Designing a minibinder for a Nocardioides sensory transduction regulator

The target is a sensory transduction regulator from Nocardioides.

Target sequence: MSPVDVVRTWLEDNEIGFEETEDGTFSFSLPGERKLQTPVRLDLGPHSLGIHAFVCRRPDEQFERVYRWLLERNMKMYAVAFGIDHHGDIYLDARLPLSSVTTDDLDRLLGSVLTYADEAFNTILELGFESSIRKEWAWRIERGESTANLEAFRGWLEQ

Starting binder: MSKEELEKIKEKFLERLKKYYEERNKKYEIEILIFNAKDKDGKKVVPIFLFVRETDKDTGEEASFEVDYAVSDDGVEIEDFIHSLSFHVNIFR

Computed backbone of the complex, before any changes:
């Protein structure tokens, strides 16, 4: 089975809608609990499959704290690493040799990508978007609006 | 909210999204619906439905996402509404 066929089979077996280009690029989203959608791009190259997942746009503030936290987390992660592009947007990046492109290895790797993105998301928001979260919370409390979308931050916000 | 207030919110929010995508050299298609409605309890609300399709000009890579939420229409100031909408787009990307 070709690497393209493996990727396509994995997506179809998991009932994931995707877009595919002539150049061997696949684009889709993985559902999470904290980060509800993690956009993923797969690039088939001549020697490897590149996996690139969008985690969060460039933080509004506390850049050093956010990026340091990500670097420290990288040291404890398997086969995947957080990175930033030249805009400061945060991604998870991985590369798999073509000989390792099997449905089992892809499943394990993409499962890890989703898990790491989902587990880090609230921390990235707390550090990188603190002012915006506090303003939104205060606005909703003042108006008696639902705070359901901010429930994950309640303990932090009420300190 | 008045029709004029809803249009102002839409325009200011689109301006933010356009700036975001232009800074990143991306093509974008944006559909946004903002309108007056009532929730299940009869309370006046302003639902927002946003659909974005984006294309990276450098790689040709495409992606899309949706945001669907609502805010209470009880004295909402336009600037606070735009902040809330911008916040939710940032969180769900």
């Amino acid at each position: 089975m070709s690497p393209v066929d493996v990727v396509r089979t994995w997506l179809e077996d998991n009932e994931i809608g995707f877009e595919e280009t002539e150049d061997g690029t696949f684009s889709f989203s993985l559902p999470g609990e904290r980060k509800l959608q993690t956009p993923v791009r797969l690039d088939l190259g001549p020697h490897s499959l590149g996996i690139h997942a969008f985690v969060c746009r460039r933080p509004d503030e506390q850049f050093e704290r956010v990026y340091r936290w990500l670097l420290e987390r990288n040291m404890k992660m398997y086969a995947v690493a957080f990175g930033i592009d030249h805009h400061g947007d945060i991604y998870l990046d991985a590369r798999l040799p073509l000989s390792s492109v099997t449905t089992d290895d892809l499943d394990r790797l993409l499962g890890s990508v989703l898990t790491y993105a989902d587990e880090a998301f609230n921390t990235i928001l707390e550090l990188g978007f603190e002012s915006s979260i506090r303003k939104e919370w205060a606005w909703r409390i003042e108006r008696g609006e639902s705070t359901a979308n901010l429930e994950a931050f309640r303990g932090w916000l009420e300190q | 909210m008045s029709k004029e207030e809803l249009e102002k919110i839409k325009e200011k929010f689109l301006e933010r999204l356009k700036k975001y995508y232009e800074e990143r050299n991306k093509k974008y298609e944006i559909e946004i619906l903002i309108f007056n409605a009532k929730d299940k309890d009869g309370k006046k609300v302003v639902p927002i439905f946003l659909f974005v399709r984006e294309t990276d000009k450098d790689t040709g890579e495409e992606a899309s996402f949706e945001v669907d939420y609502a805010v209470s229409d009880d004295g909402v100031e336009i600037e606070d509404f735009i902040h809330s909408l911008s916040f939710h787009v940032n969180i769900f990307r």

Nothing here is measured in the laboratory: all structures and binding effects are computational predictions.

1. Problem: Is the binder mutation S84Y likely to harm binding? Solution: Yes, it is predicted to be harmful. A bulky aromatic replaces a small polar side chain in helix 2, but neither version docks reliably, so contacts cannot tell us why. The starting binder remains the parent, meaning the best design so far.

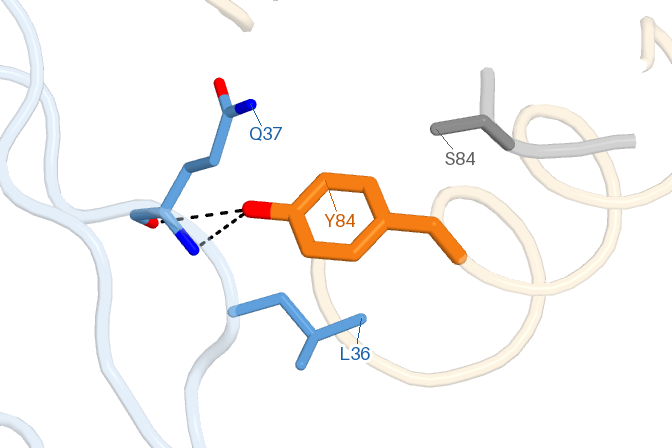
S84Y near target L36 and Q37, with the old side chain gray, the new one orange and target residues blue. These views use one predicted model apiece and draw its polar contacts as dashes; the discussion ignores those that don't recur across predictions.

2. Problem: Where does the H88L candidate stand relative to the parent? Solution: Behind it in predicted binding. Leucine removes a side chain capable of hydrogen bonding from helix 2, although without a trustworthy complex for either design the cause stays open. We keep H88.

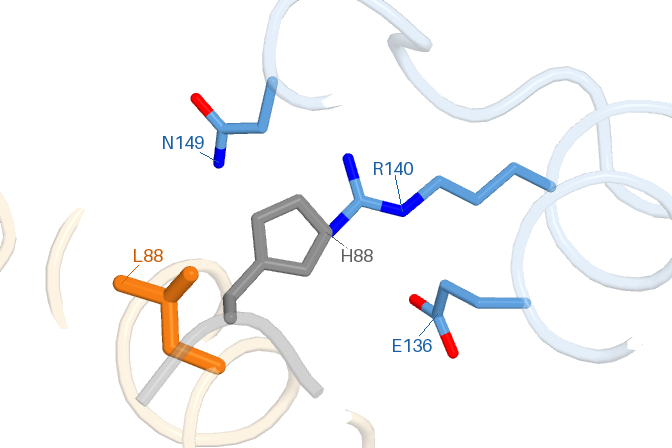
H88L with target E136, R140 and N149.

3. Problem: Would D73N strengthen the binder's grip? Solution: No, predicted binding stays roughly where it was. The mutation removes a negative charge from a loop, and the asparagine finds no lasting partner on the target. It is not carried forward.

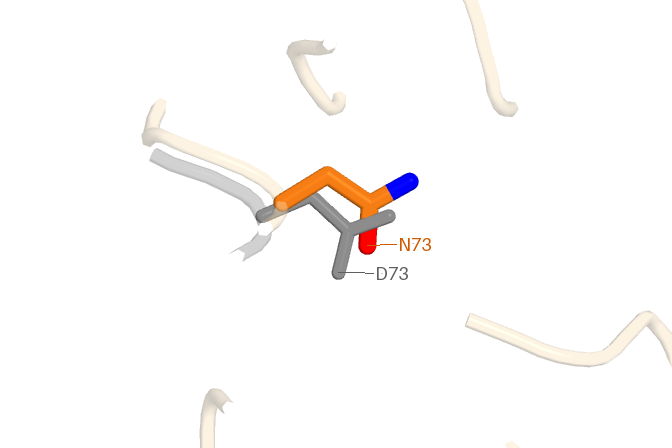
D73N, with no target residue near enough to draw.

4. Problem: Would F51E hurt how this binder sticks to the target? Solution: No, it is actually predicted to help. An aromatic in strand 3 becomes a glutamate that makes no consistent target contact, so the benefit may be indirect, perhaps through how the binder folds or sits. This candidate becomes the parent.

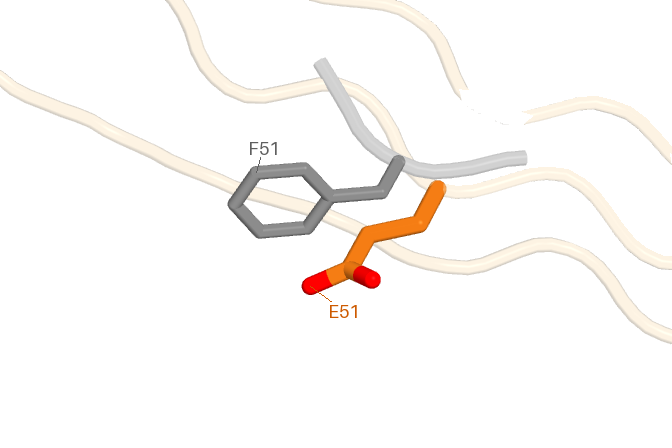
F51E, with no target residue in drawing range.

5. Problem: Is E62K likely to harm binding? Solution: No, the prediction is a benefit. In strand 4, the binder's E62 lies close to target E19, negative beside negative. Lysine instead rests against E19 and makes a backbone hydrogen bond to target S27. Relief of charge repulsion is the likely reason, and E62K joins the parent.

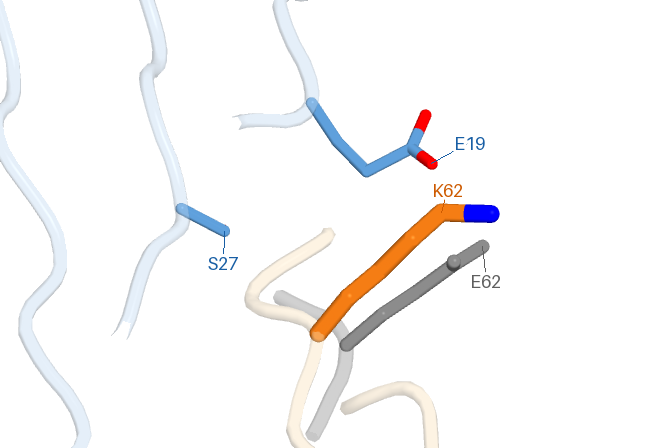
E62K with target E19 and S27.

6. Problem: Where does R24F+E61D+S84R+R93D stand against the parent? Solution: Far behind in predicted binding, with no dependable docking, so it is dropped. The parent's R24 and E61 form salt bridges with target D89 and R41, respectively. Its S84 hydrogen-bonds to target E136, and its R93 has a backbone hydrogen bond to target K35. Several polar links are at risk together, so we cannot single out one mutation.

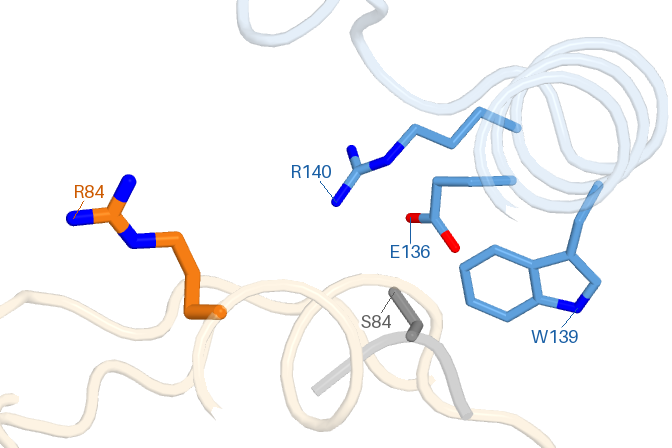
S84R with target E136, W139 and R140.

7. Problem: Would E61D+Y69L+S84W+F87M tighten the grip? Solution: No, the modelled grip is much weaker, and the candidate has no clear placement. The parent's F87 nestles among target S132, I133, E136 and L150, its S84 meets target E136 and W139, and its Y69 only grazes the surface. Losing the ring at 87, crowding position 84 or shortening the acid facing target R41 could each contribute. The parent stays.

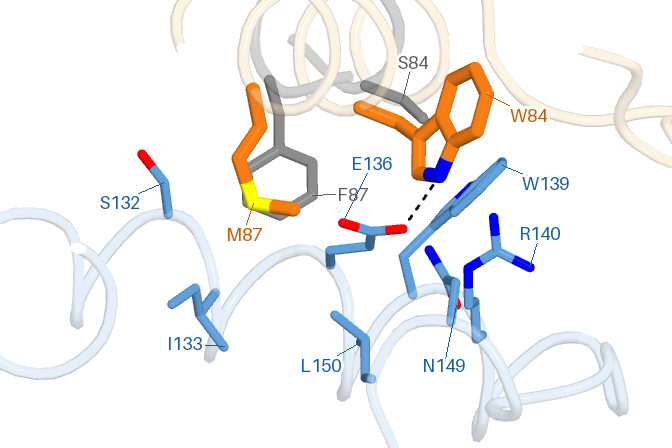
F87M and S84W with target S132, I133, E136, W139 and L150.

8. Problem: Would D80E hurt binding? Solution: Yes, it is predicted to hurt, and we keep D80. Both acids lie against target W139 from helix 2, and the binder's N90 even gains a backbone hydrogen bond to target R57. These contacts do not explain the cost of the longer side chain.

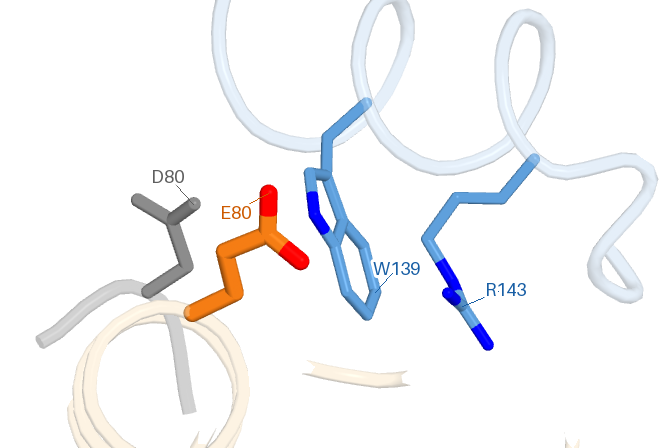
D80E with target W139 and R143.

9. Problem: Is Y20N+T59V+F87W+R93H likely to be harmful? Solution: Yes, predicted binding falls sharply and the docking becomes uncertain. The parent's Y20, T59 and R93 touch target R57, R41 and K35, respectively. Asparagine may offer too little surface at 20, and tryptophan may be too large for the site by target I133 and L150, but neither is tested alone. None of these mutations is kept.

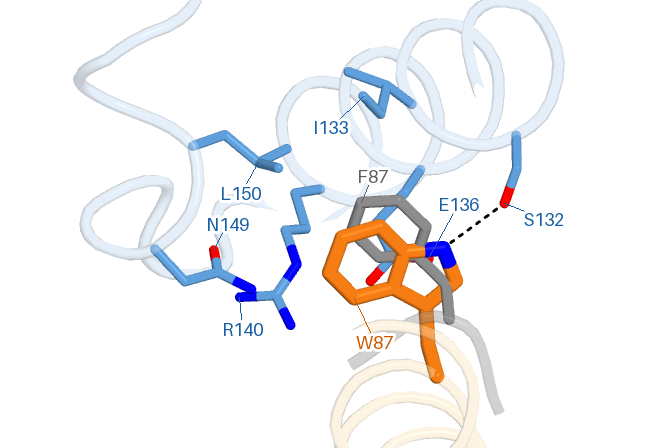
F87W with target S132, I133, E136 and L150.

10. Problem: Where does A63I stand relative to the parent? Solution: Ahead in predicted binding. Alanine in strand 4 touches only target P39, whereas isoleucine also reaches target F54, plausibly burying more nonpolar surface. Elsewhere, binder S64 and H83 gain hydrogen bonds to target Q37 and S132, while binder E61 loses its salt bridge, so the effect may not be purely local. A63I is carried forward.

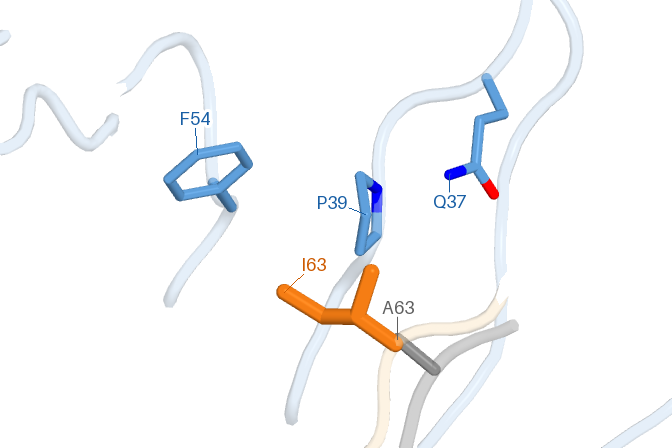
A63I with target Q37, P39 and F54.

11. Problem: Would E23R+R24H+V71L+D74I strengthen the grip? Solution: No, it is expected to weaken it greatly, and no reliable complex emerges. The parent's E23 merely brushes target H87, but its R24 pairs with target D89, its V71 leans on target W139, and its D74 makes a backbone hydrogen bond to target R143. Histidine, shorter and mostly neutral, probably cannot sustain the salt bridge, though any of the mutations may contribute. We keep the parent.

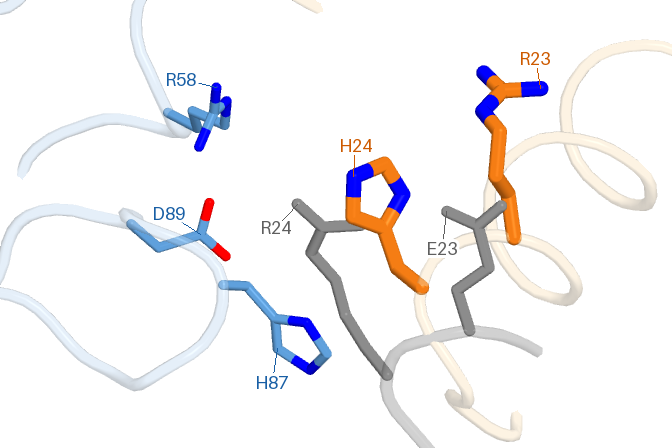
R24H and E23R with target R58, H87 and D89.

12. Problem: Would V52L hurt how the binder sticks? Solution: Yes, it is predicted to hurt badly. Neither side chain in strand 3 steadily touches the target, yet contacts change elsewhere: binder H83 and N90 lose hydrogen bonds to target S132 and R57, while binder H88 gains one to target R140. Leucine may disturb the internal packing that positions helix 2. V52 stays.

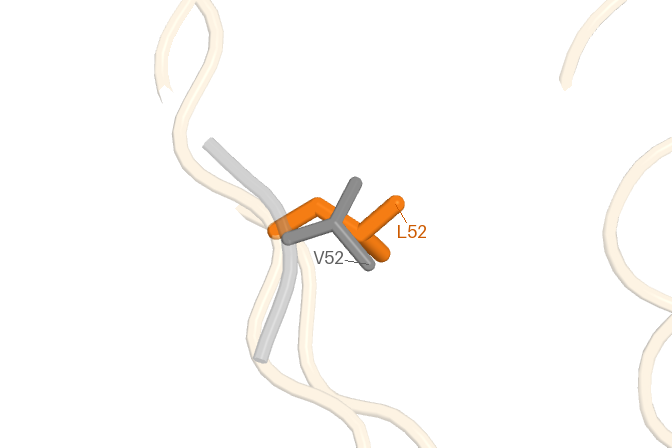
V52L, with no target residue close enough to show.

13. Problem: Is R16K+K62E+I63A+H83S likely to harm binding? Solution: Yes, the computed loss is large, and the binder has no settled position. The parent's R16 lacks a steady target partner, but its K62 now forms a salt bridge with target E19, its I63 covers target P39 and F54, and its H83 meets target S132 and K135. Undoing two earlier gains is a plausible cause, although the individual effects cannot be separated. The candidate is discarded.

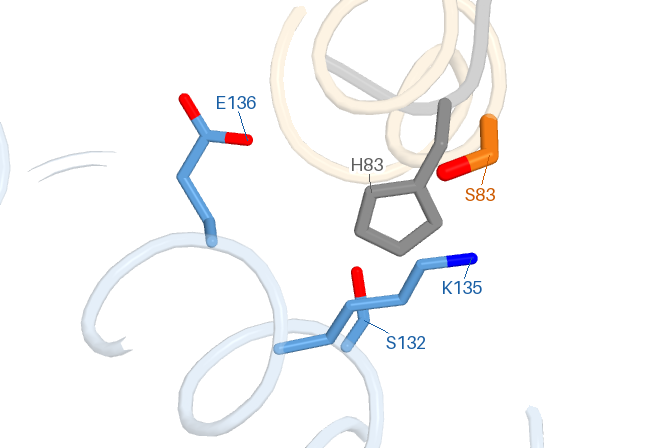
H83S with target S132, K135 and E136.

14. Problem: Where does R24F alone stand against the parent? Solution: Far behind in predicted binding. From helix 1, arginine lies against target H87 and forms a salt bridge with target D89, despite the positive target R58 nearby. Phenylalanine holds no steady contact, and the binder shifts on the target. This suggests that the charge pair helps set the binder's orientation. R24 stays.

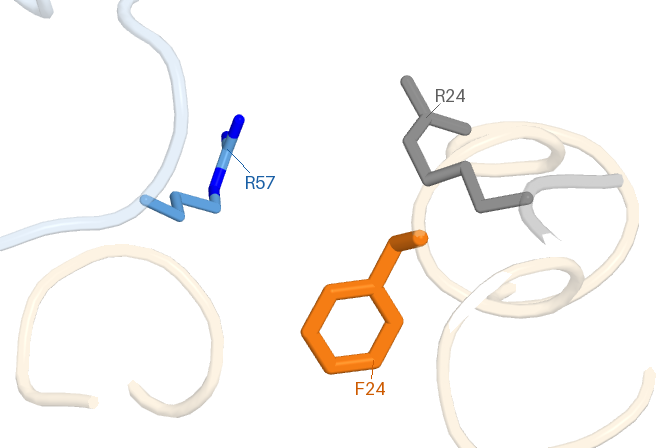
R24F with target R57.

15. Problem: Would D80L strengthen the grip? Solution: No, the predicted grip is far weaker, with no credible docking. Leucine might seem a natural neighbor for target W139, but both it and glutamate fare worse than aspartate. Position 80 may need shortness and polarity together. The parent is unchanged.

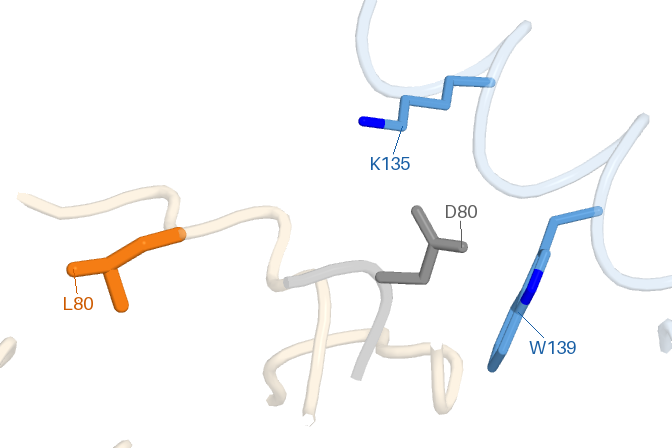
D80L with target K135 and W139.

16. Problem: Would E61F+I63A+I78V+N90F hurt binding? Solution: No, it is predicted to help, and all four mutations are kept. Binder E61 touches only target R41, whereas F61 spreads across target P39, V40, R41, H52, A53, F54 and Y91. Binder A63 gives up target F54, which the new ring now covers. Position 78 has no steady target contact either way, and binder F90 has a backbone hydrogen bond to target R57 but loses asparagine's contact with target F129. Seating a ring on a largely nonpolar patch is the most appealing explanation, though no candidate isolates E61F.

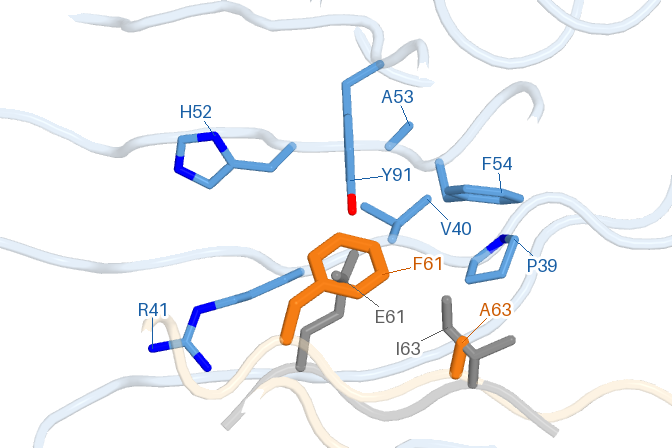
E61F and I63A with target P39, V40, R41, H52, A53, F54 and Y91.

This last candidate is the best overall. It differs from the start by F51E+E61F+E62K+I78V+N90F, has a confidently modelled interface and is predicted to bind far better.

Final binder: MSKEELEKIKEKFLERLKKYYEERNKKYEIEILIFNAKDKDGKKVVPIFLEVRETDKDTGFKASFEVDYAVSDDGVEVEDFIHSLSFHVFIFR

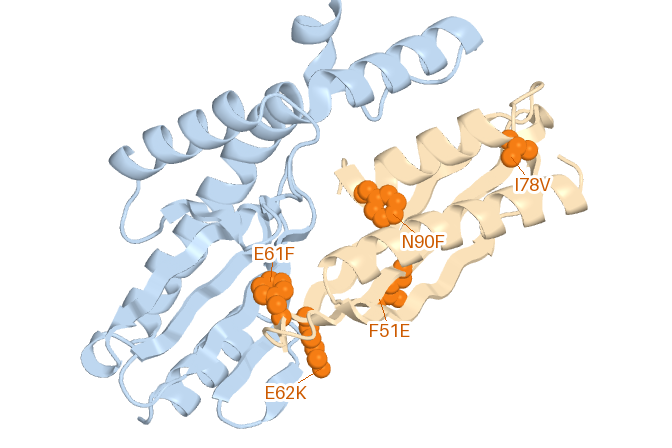
The final complex, with the target pale blue, the binder pale orange and side chains that differ from the start as orange spheres.

What, then, does this target want from a binder? Along strand 4, the predictions favor nonpolar cover for target P39 and F54, supplied by aromatics at binder positions 61 and 65. Isoleucine helps at 63 when 61 is glutamate, while alanine appears sufficient beside F61. They also favor positive side chains opposite the target's acids: binder K62 for E19, and binder R24 for D89.

Along helix 2, the favored design keeps short, polar D80 and S84 against target W139, with S84 hydrogen-bonded to target E136. Its F87 sits by target I133 and L150, its H88 hydrogen-bonds to target N149, and its nonpolar I91 and neighboring loop residue F92 cover the patch around target L125. Several of these roles rest on the modelled structure rather than on single mutations.

The predictions argue against an acid at binder position 62, phenylalanine at 24, glutamate or leucine at 80, leucine at 88 and, more tentatively, bulky residues in general at 84. Positions without steady target contact matter too: glutamate is favored over phenylalanine at 51, and valine over leucine at 52.